# Fitting a helical minibinder to a thioredoxin-like protein

How can a binder grip a surface on which aromatic rings lie among charged and polar groups? This site on a bilaterian thioredoxin-like protein posed that problem across both helices and loops. Burying nonpolar surface generally favors association, but polar groups stripped of water need new partners.

Target sequence: MSLFLPKLSSKKDIDEAIKSVAEKVLVLRFGRDEDSVCLQIDEILSKTAHDLSNMASIYLVDVDSAPVYSRYFDISFIPSTVFFFNGQHMKVDYGSPDHTKFVGSFKSKQDFMDLIEVIYRGAMRGKLIVQSPIDPRNIPKYDLLYHDI

Starting minibinder, 85 residues: NSNINKEDEKEAKEVIKKSKKALKLDLSFSQAKDLHDFLAYLLFKYGQAGSVSKKLMDKLDELKDQAFDIAVEKYDELKAKKKKQ

Predicted structure:
Amino acid sequence: MSLFLPKLSSKKDIDEAIKSVAEKVLVLRFGRDEDSVCLQIDEILSKTAHDLSNMASIYLVDVDSAPVYSRYFDISFIPSTVFFFNGQHMKVDYGSPDHTKFVGSFKSKQDFMDLIEVIYRGAMRGKLIVQSPIDPRNIPKYDLLYHDI
Amino acid sequence: NSNINKEDEKEAKEVIKKSKKALKLDLSFSQAKDLHDFLAYLLFKYGQAGSVSKKLMDKLDELKDQAFDIAVEKYDELKAKKKKQ
Repeated sequence: MSLFLPKLSSKKDIDEAIKSVAEKVLVLRFGRDEDSVCLQIDEILSKTAHDLSNMASIYLVDVDSAPVYSRYFDISFIPSTVFFFNGQHMKVDYGSPDHTKFVGSFKSKQDFMDLIEVIYRGAMRGKLIVQSPIDPRNIPKYDLLYHDI
Repeated sequence: NSNINKEDEKEAKEVIKKSKKALKLDLSFSQAKDLHDFLAYLLFKYGQAGSVSKKLMDKLDELKDQAFDIAVEKYDELKAKKKKQ
């Protein structure tokens, strides 16, 4: 039975989650529940949430419910997934220019679980950026609106 | 003399508000995000430990929100420029 994922519905709710989720990777999936690619990633997130519950807290965010965060993270494509640990935005080098978010769906549950473990272990050691364990050929490519500006 | 200064008090509040905006750092989008992230880290770290005064924590929270607002403002400027191209 898939776990029902909680939702954050405002900037205030997101800020509170960032301030209060401790010693776990906070996973924020920005998107829309009915979008076809969002359905793909949400299935992976739901099926892995229980197994990851010691390392991660996973929330869904409607991109229209907190538009200032959609601008803050430069969310031009959905789904986009952003990671925090202990109040800090965690960056991931996927082999692409954008280290601030993962765009699209994962190819497998194992890829997501491996990513969370790498983020969690790096963050526990004080790192702010980690190297993705996912094969770079499986990382979706897209143009950034605001590379390194 | 307090009643005669009511309109002056309103004008002084507007000048102070404008001065606070004029004194904001001229940060790029990336710099404002980095500043926000750093302040968020400090708030989390020292909020958990309880070793920093509430007054200072409130000021850091205010600065974090200002850095967030600057980042959004700079994002909107960059988006407007790119759309014009």

Every structure here was predicted, and every effect reflects a computed assessment of the interface rather than a measurement.

The binder made its contacts through helices 2 and 3, both of which touched target Tyr72. Each round introduced one substitution into the template, meaning the best design up to that point.

## Round 1: p.Tyr75Thr

Binder Tyr75, on helix 3, lay against target Arg71, Asp74 and Leu145 and hydrogen-bonded to Asp74. Replacing it with threonine was predicted to be deleterious. The variant could not be placed reliably on the target, so its contacts were unknown. Threonine retains a hydroxyl, but probably lacked the reach and broad face of the ring.

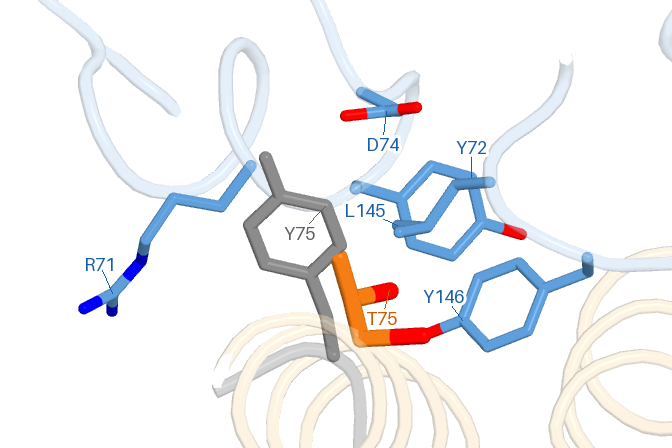
The p.Tyr75Thr site, with the old side chain in gray, the new one in orange, and target residues including Arg71, Asp74 and Leu145 in blue. In every panel, a dashed line is a polar contact in that particular model; the text goes by what most predictions agree on, which may be fewer bonds.

## Round 2: p.Phe68Trp

Binder Phe68, also on helix 3, sat among target Lys11, Val68, Tyr69 and Tyr72. With tryptophan there, computed binding went down sharply, and no trustworthy arrangement of the complex emerged. The larger indole may not have fitted a space that phenylalanine already filled.

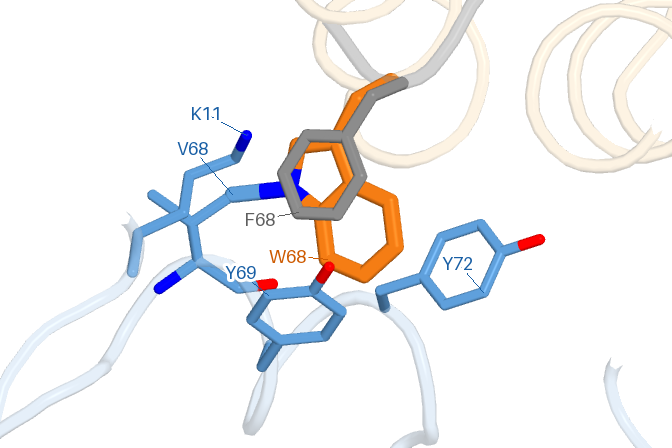
Substitution p.Phe68Trp beside target Lys11, Val68, Tyr69 and Tyr72.

## Round 3: p.Leu78Pro

Further along helix 3, binder Leu78 rested against target Tyr146. The proline variant ranked worse, and its position on the target was uncertain. Proline lacks the backbone amide hydrogen that a helix uses, so distortion of helix 3 was a plausible cause.

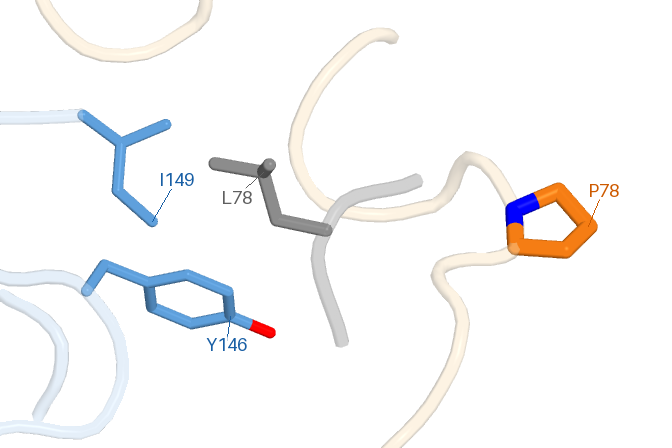
The p.Leu78Pro variant overlaid on the earlier design's pose, near target Tyr146 and Ile149.

## Round 4: p.Phe29Tyr

On helix 2, binder Phe29 also touched target Tyr146. Adding a hydroxyl to its ring was predicted to be beneficial, and Tyr29 entered the template.

The new residue kept that contact and hydrogen-bonded to the backbone of target Tyr72, while binder Val72 gained contact with the same target tyrosine. The likely advantage was a polar anchor added without sacrificing the ring.

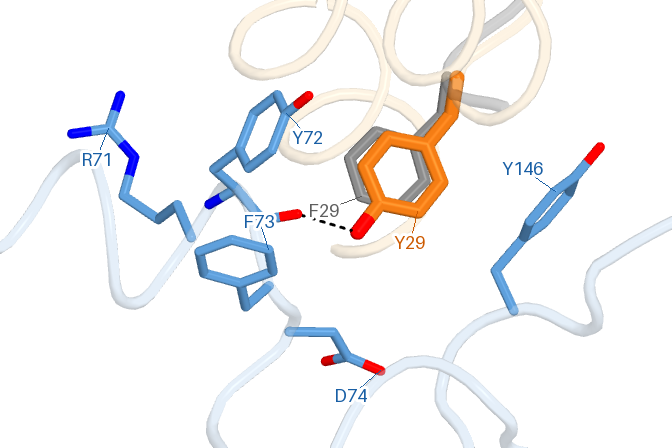
Substitution p.Phe29Tyr with target residues Arg71 through Asp74, and Tyr146.

## Round 5: p.Val72Thr

Binder Val72, on helix 3, now nestled against target Arg71 and Tyr72. Threonine was predicted to diminish binding. It only grazed target Val68, Arg71 and Tyr72, suggesting that a hydroxyl was a poor replacement for a methyl here despite the similar shape. Salt bridges appeared from binder Lys64 to target Asp15 and binder Asp65 to target Lys11, although Lys64 also approached the like-charged Lys11.

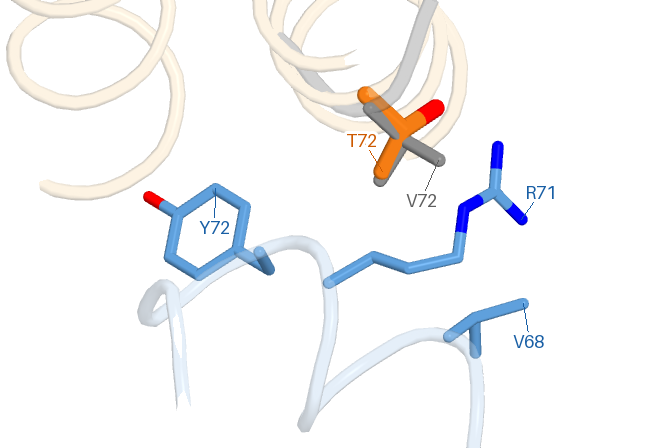
Target Val68, Arg71 and Tyr72 around p.Val72Thr.

## Round 6: p.Lys33Arg

Binder Lys33, on helix 2, met target Tyr72 through packing and a backbone hydrogen bond. Arginine was predicted to be neutral, so the template kept lysine. Arg33 lay against the same tyrosine and bonded to its backbone, and binder Tyr29 gained packing there too. The two long, positive side chains apparently did much the same job.

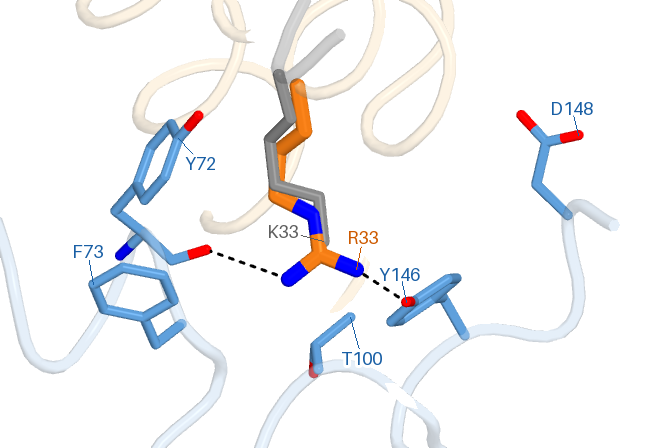
Substitution p.Lys33Arg near target Tyr72, Phe73, Tyr146 and Asp148.

## Round 7: p.Phe44Leu

In this template, binder Phe44 on helix 2 covered target loop residues Ala22 and Asn86. Leucine was predicted to be harmful. Only the Asn86 contact survived, perhaps because the smaller, branched side chain covered the loops less well than a flat ring.

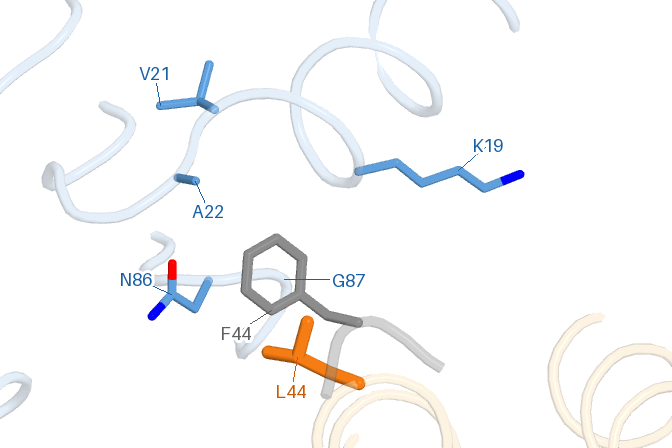
Substitution p.Phe44Leu facing target Lys19, Ala22, Asn86 and Gly87.

## Round 8: p.Asp76Gln

Binder Asp76, on helix 3, formed a salt bridge with target Arg71. Computed binding went down with glutamine. Gln76 still touched the arginine, but its neutral amide could not form an ion pair, which probably contributed to the loss.

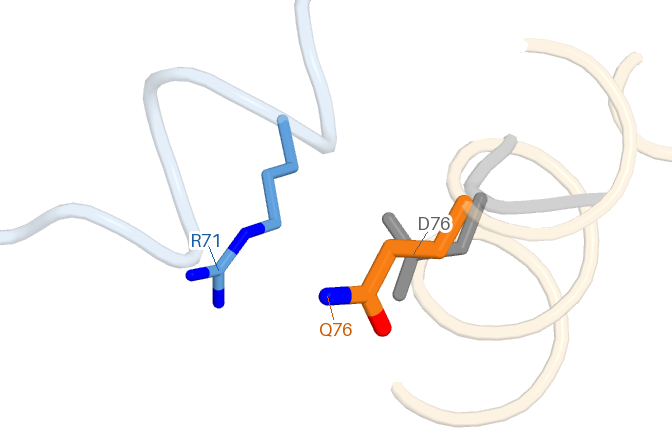
Target Arg71 beside p.Asp76Gln.

## Round 9: p.Val72Trp

Tryptophan replaced binder Val72, the small residue tucked against target Arg71 and Tyr72. This design ranked far worse and had no dependable binding geometry. A bulky indole at such close quarters may have held helix 3 away from the target.

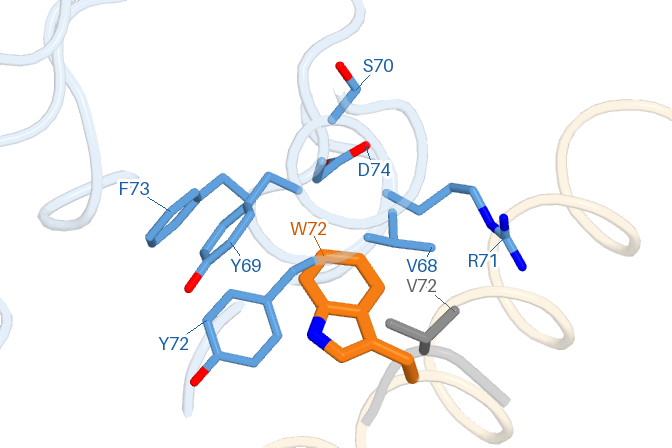
The p.Val72Trp variant overlaid on the earlier design's pose, with target Val68 through Asp74.

## Round 10: p.Val72Phe

The same valine, with its contacts to target Arg71 and Tyr72, next became phenylalanine. The substitution was predicted to be strongly deleterious, and the complex again could not be modelled with confidence. Together with threonine and tryptophan, this suggested that the position needed a side chain both small and nonpolar.

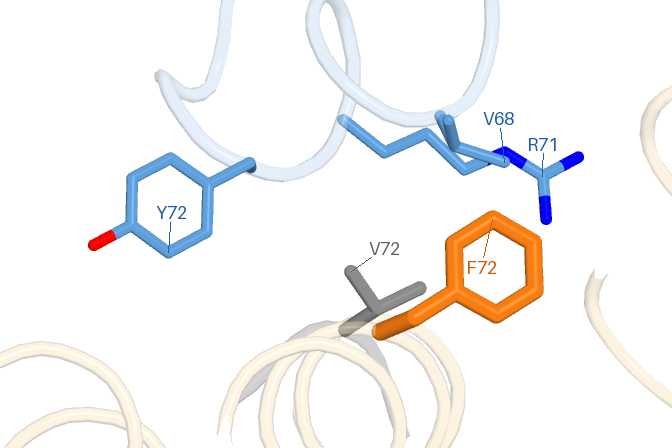
Substitution p.Val72Phe with target Val68, Arg71 and Tyr72.

## Round 11: p.Asp76Gly

Glycine removed the side chain through which binder Asp76 paired with target Arg71. Computed binding fell steeply. Gly76 made no consistent contact with the target, and its flexible backbone may also have destabilized the helix, which could explain a larger penalty than glutamine's.

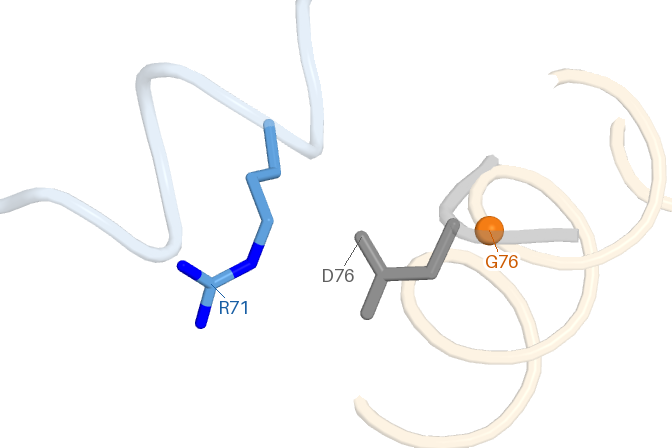
Substitution p.Asp76Gly opposite target Arg71.

## Round 12: p.Asp61Gln

Binder Asp61, earlier in helix 3, formed a salt bridge with target Lys19. Glutamine was predicted to be helpful and was carried into the template.

Gln61 had no persistent target contact in this model, so the contacts did not explain the gain. In general, an exposed salt bridge can be worth little, because water competes for both charges.

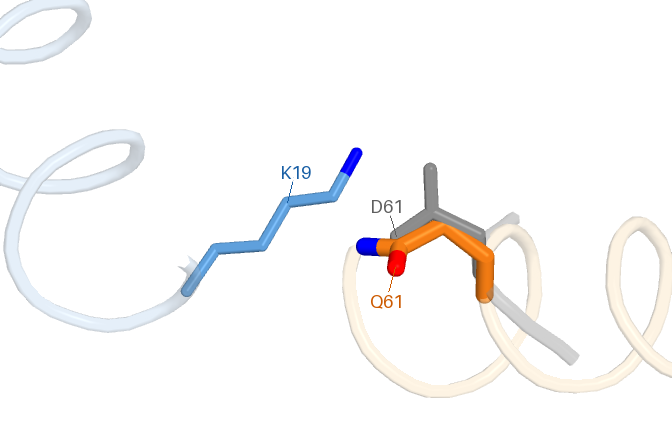
Target Lys19 near p.Asp61Gln.

## Round 13: p.Asp76Glu

Glutamate lengthened binder Asp76, the partner of target Arg71, by one methylene while preserving its charge. The change was predicted to diminish binding greatly. Glu76 both retained the salt bridge and lay against the arginine, leaving no lost contact to blame. Aspartate's shorter reach may have mattered as well as its charge.

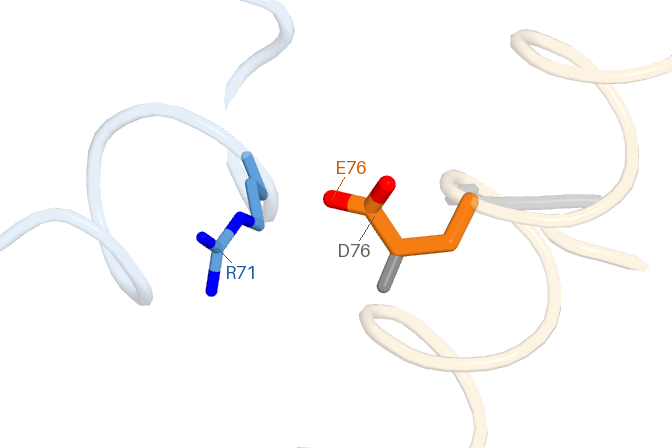
Substitution p.Asp76Glu alongside target Arg71.

## Round 14: p.Leu78Tyr

By now, binder Leu78 only brushed target Leu145 and Tyr146. Tyrosine was predicted to be harmless but offered no clear gain, so leucine stayed. Tyr78 hydrogen-bonded to the Leu145 backbone and leaned on Tyr146. Those contacts may only have repaid the cost of ordering and desolvating the side chain.

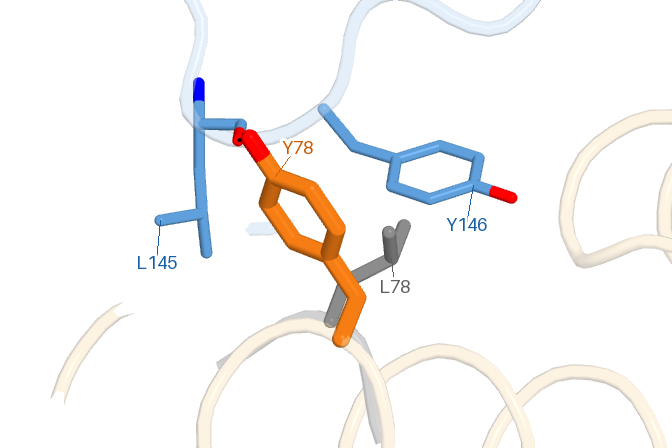
Target Leu145 and Tyr146 beside p.Leu78Tyr.

## Round 15: p.Ala40Met

Binder Ala40, on helix 2, made only glancing contact with target Gly87. Methionine was predicted to boost binding greatly, and it joined the template.

Met40 reached target Asp15, Ile18 and Lys19. That lysine also gained packing from binder Leu43 and a hydrogen bond from binder Gln61, although binder Lys64 came near the like-charged target Lys11. The flexible, nonpolar methionine probably filled space that alanine had left empty. Even charged residues offer carbon atoms for such packing.

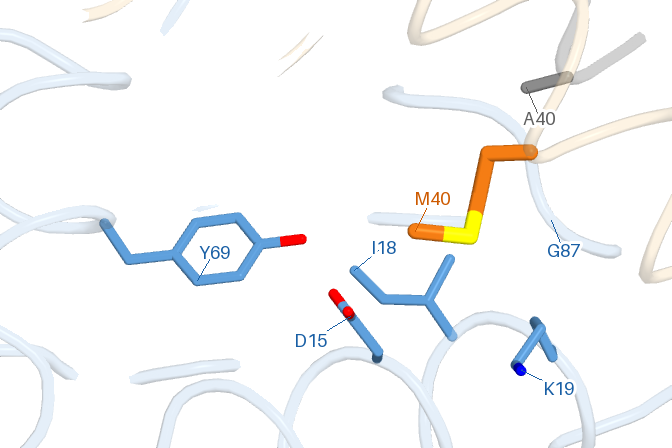
Substitution p.Ala40Met among target Asp15, Ile18, Lys19, Tyr69 and Gly87.

## Round 16: p.Phe44Thr

In the new template, binder Phe44 spanned target Lys19, Ala22, Asn86 and Gly87. The threonine variant ranked worse. Thr44 kept the other contacts but missed Ala22, and binder Leu43 lost its contact with target Lys19. A small polar residue probably buried less of this patch.

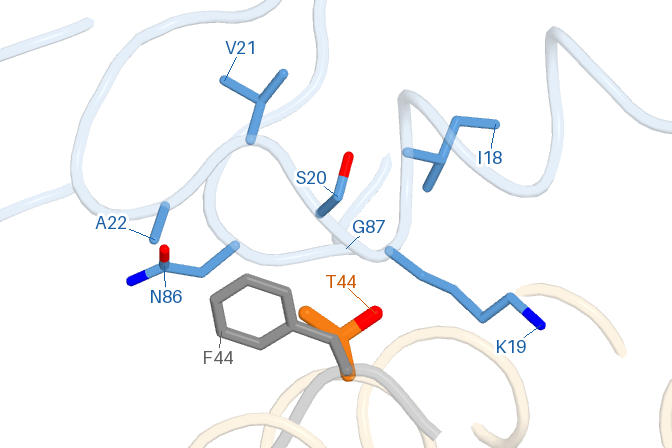
Substitution p.Phe44Thr near target Ile18 through Ala22, Asn86 and Gly87.

## Round 17: p.Tyr41Phe

Binder Tyr41, on helix 2, rested on target Gln88. Removing its hydroxyl left computed binding about the same, and the template retained tyrosine. Phe41 made the same contact, implying that the ring supplied most of the interaction.

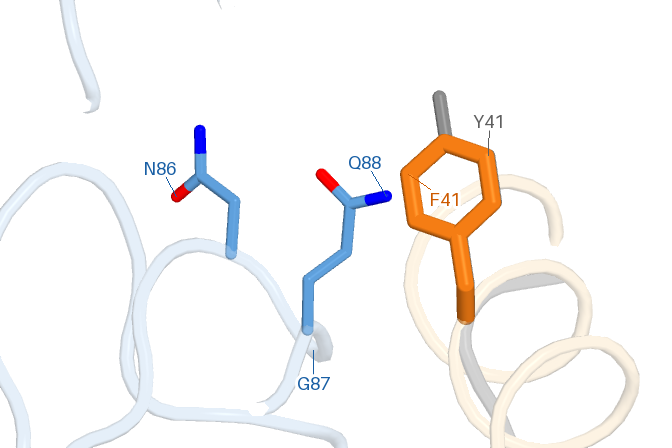
Target Asn86, Gly87 and Gln88 next to p.Tyr41Phe.

## Round 18: p.Phe44Leu

Leucine again replaced binder Phe44, now with Met40 and Gln61 present and the ring touching target Lys19, Ala22, Asn86 and Gly87. The substitution was predicted to be deleterious.

Leu44 kept all but Gly87, which binder Met40 picked up. Binder Asp37 exchanged its hydrogen bond to target Tyr72 for contact with target His89 and a bond to its backbone, while binder Val72 lost contact with target Arg71. Leucine had now fared worse in two templates, supporting a preference for the broader ring.

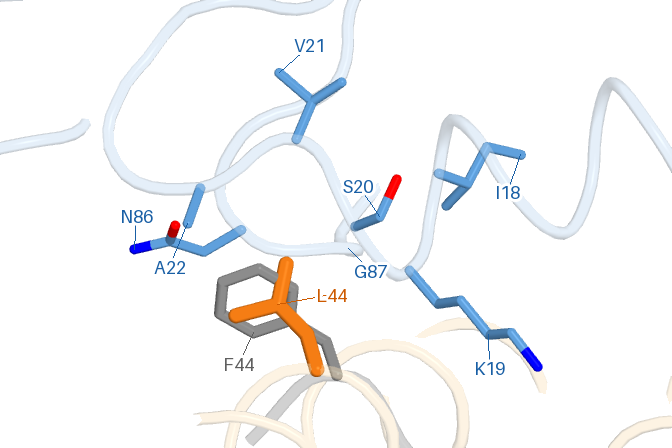
Substitution p.Phe44Leu with target Ile18 through Ala22, Asn86 and Gly87.

## The final design

The best design came from round 15 and combined p.Phe29Tyr, p.Asp61Gln and p.Ala40Met. It ranked far better than the starting binder, and its interface was predicted with confidence.

Final sequence: NSNINKEDEKEAKEVIKKSKKALKLDLSYSQAKDLHDFLMYLLFKYGQAGSVSKKLMDKLQELKDQAFDIAVEKYDELKAKKKKQ

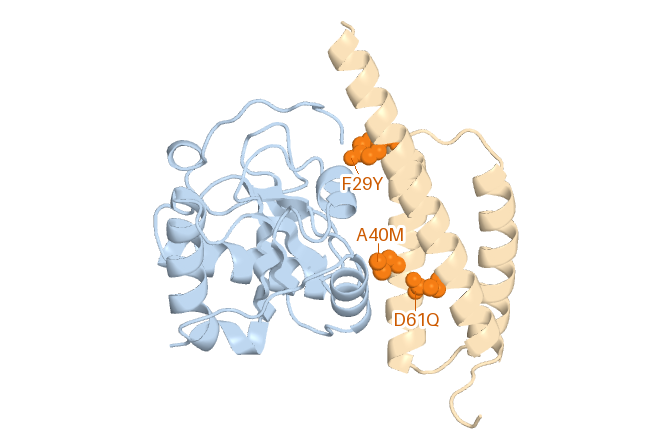
The whole final complex, with the target in pale blue, the binder in pale orange, and side chains that differ from the start as orange spheres.

## What this target wants from a binder

On binder helix 2, the predictions favored tyrosine at 29 to bond with the backbone of target Tyr72, a long nonpolar methionine at 40 against target Asp15, Ile18 and Lys19, and a broad phenylalanine at 44 over the neighboring loops. Binder His36 and Asp37 also hydrogen-bonded to target Tyr72, but were never varied.

On helix 3, they favored phenylalanine at 68, a compact nonpolar valine at 72, tyrosine at 75 reaching target Asp74, and specifically aspartate at 76 opposite target Arg71. Glutamine was preferred to aspartate at 61. The binder tolerated arginine at 33, phenylalanine at 41 and tyrosine at 78.

The predictions argued against extra bulk at binder positions 68 and 72, polarity at 72, smaller side chains at 44 and 75, even a conservative replacement at 76, and proline or glycine where they were tried in helix 3.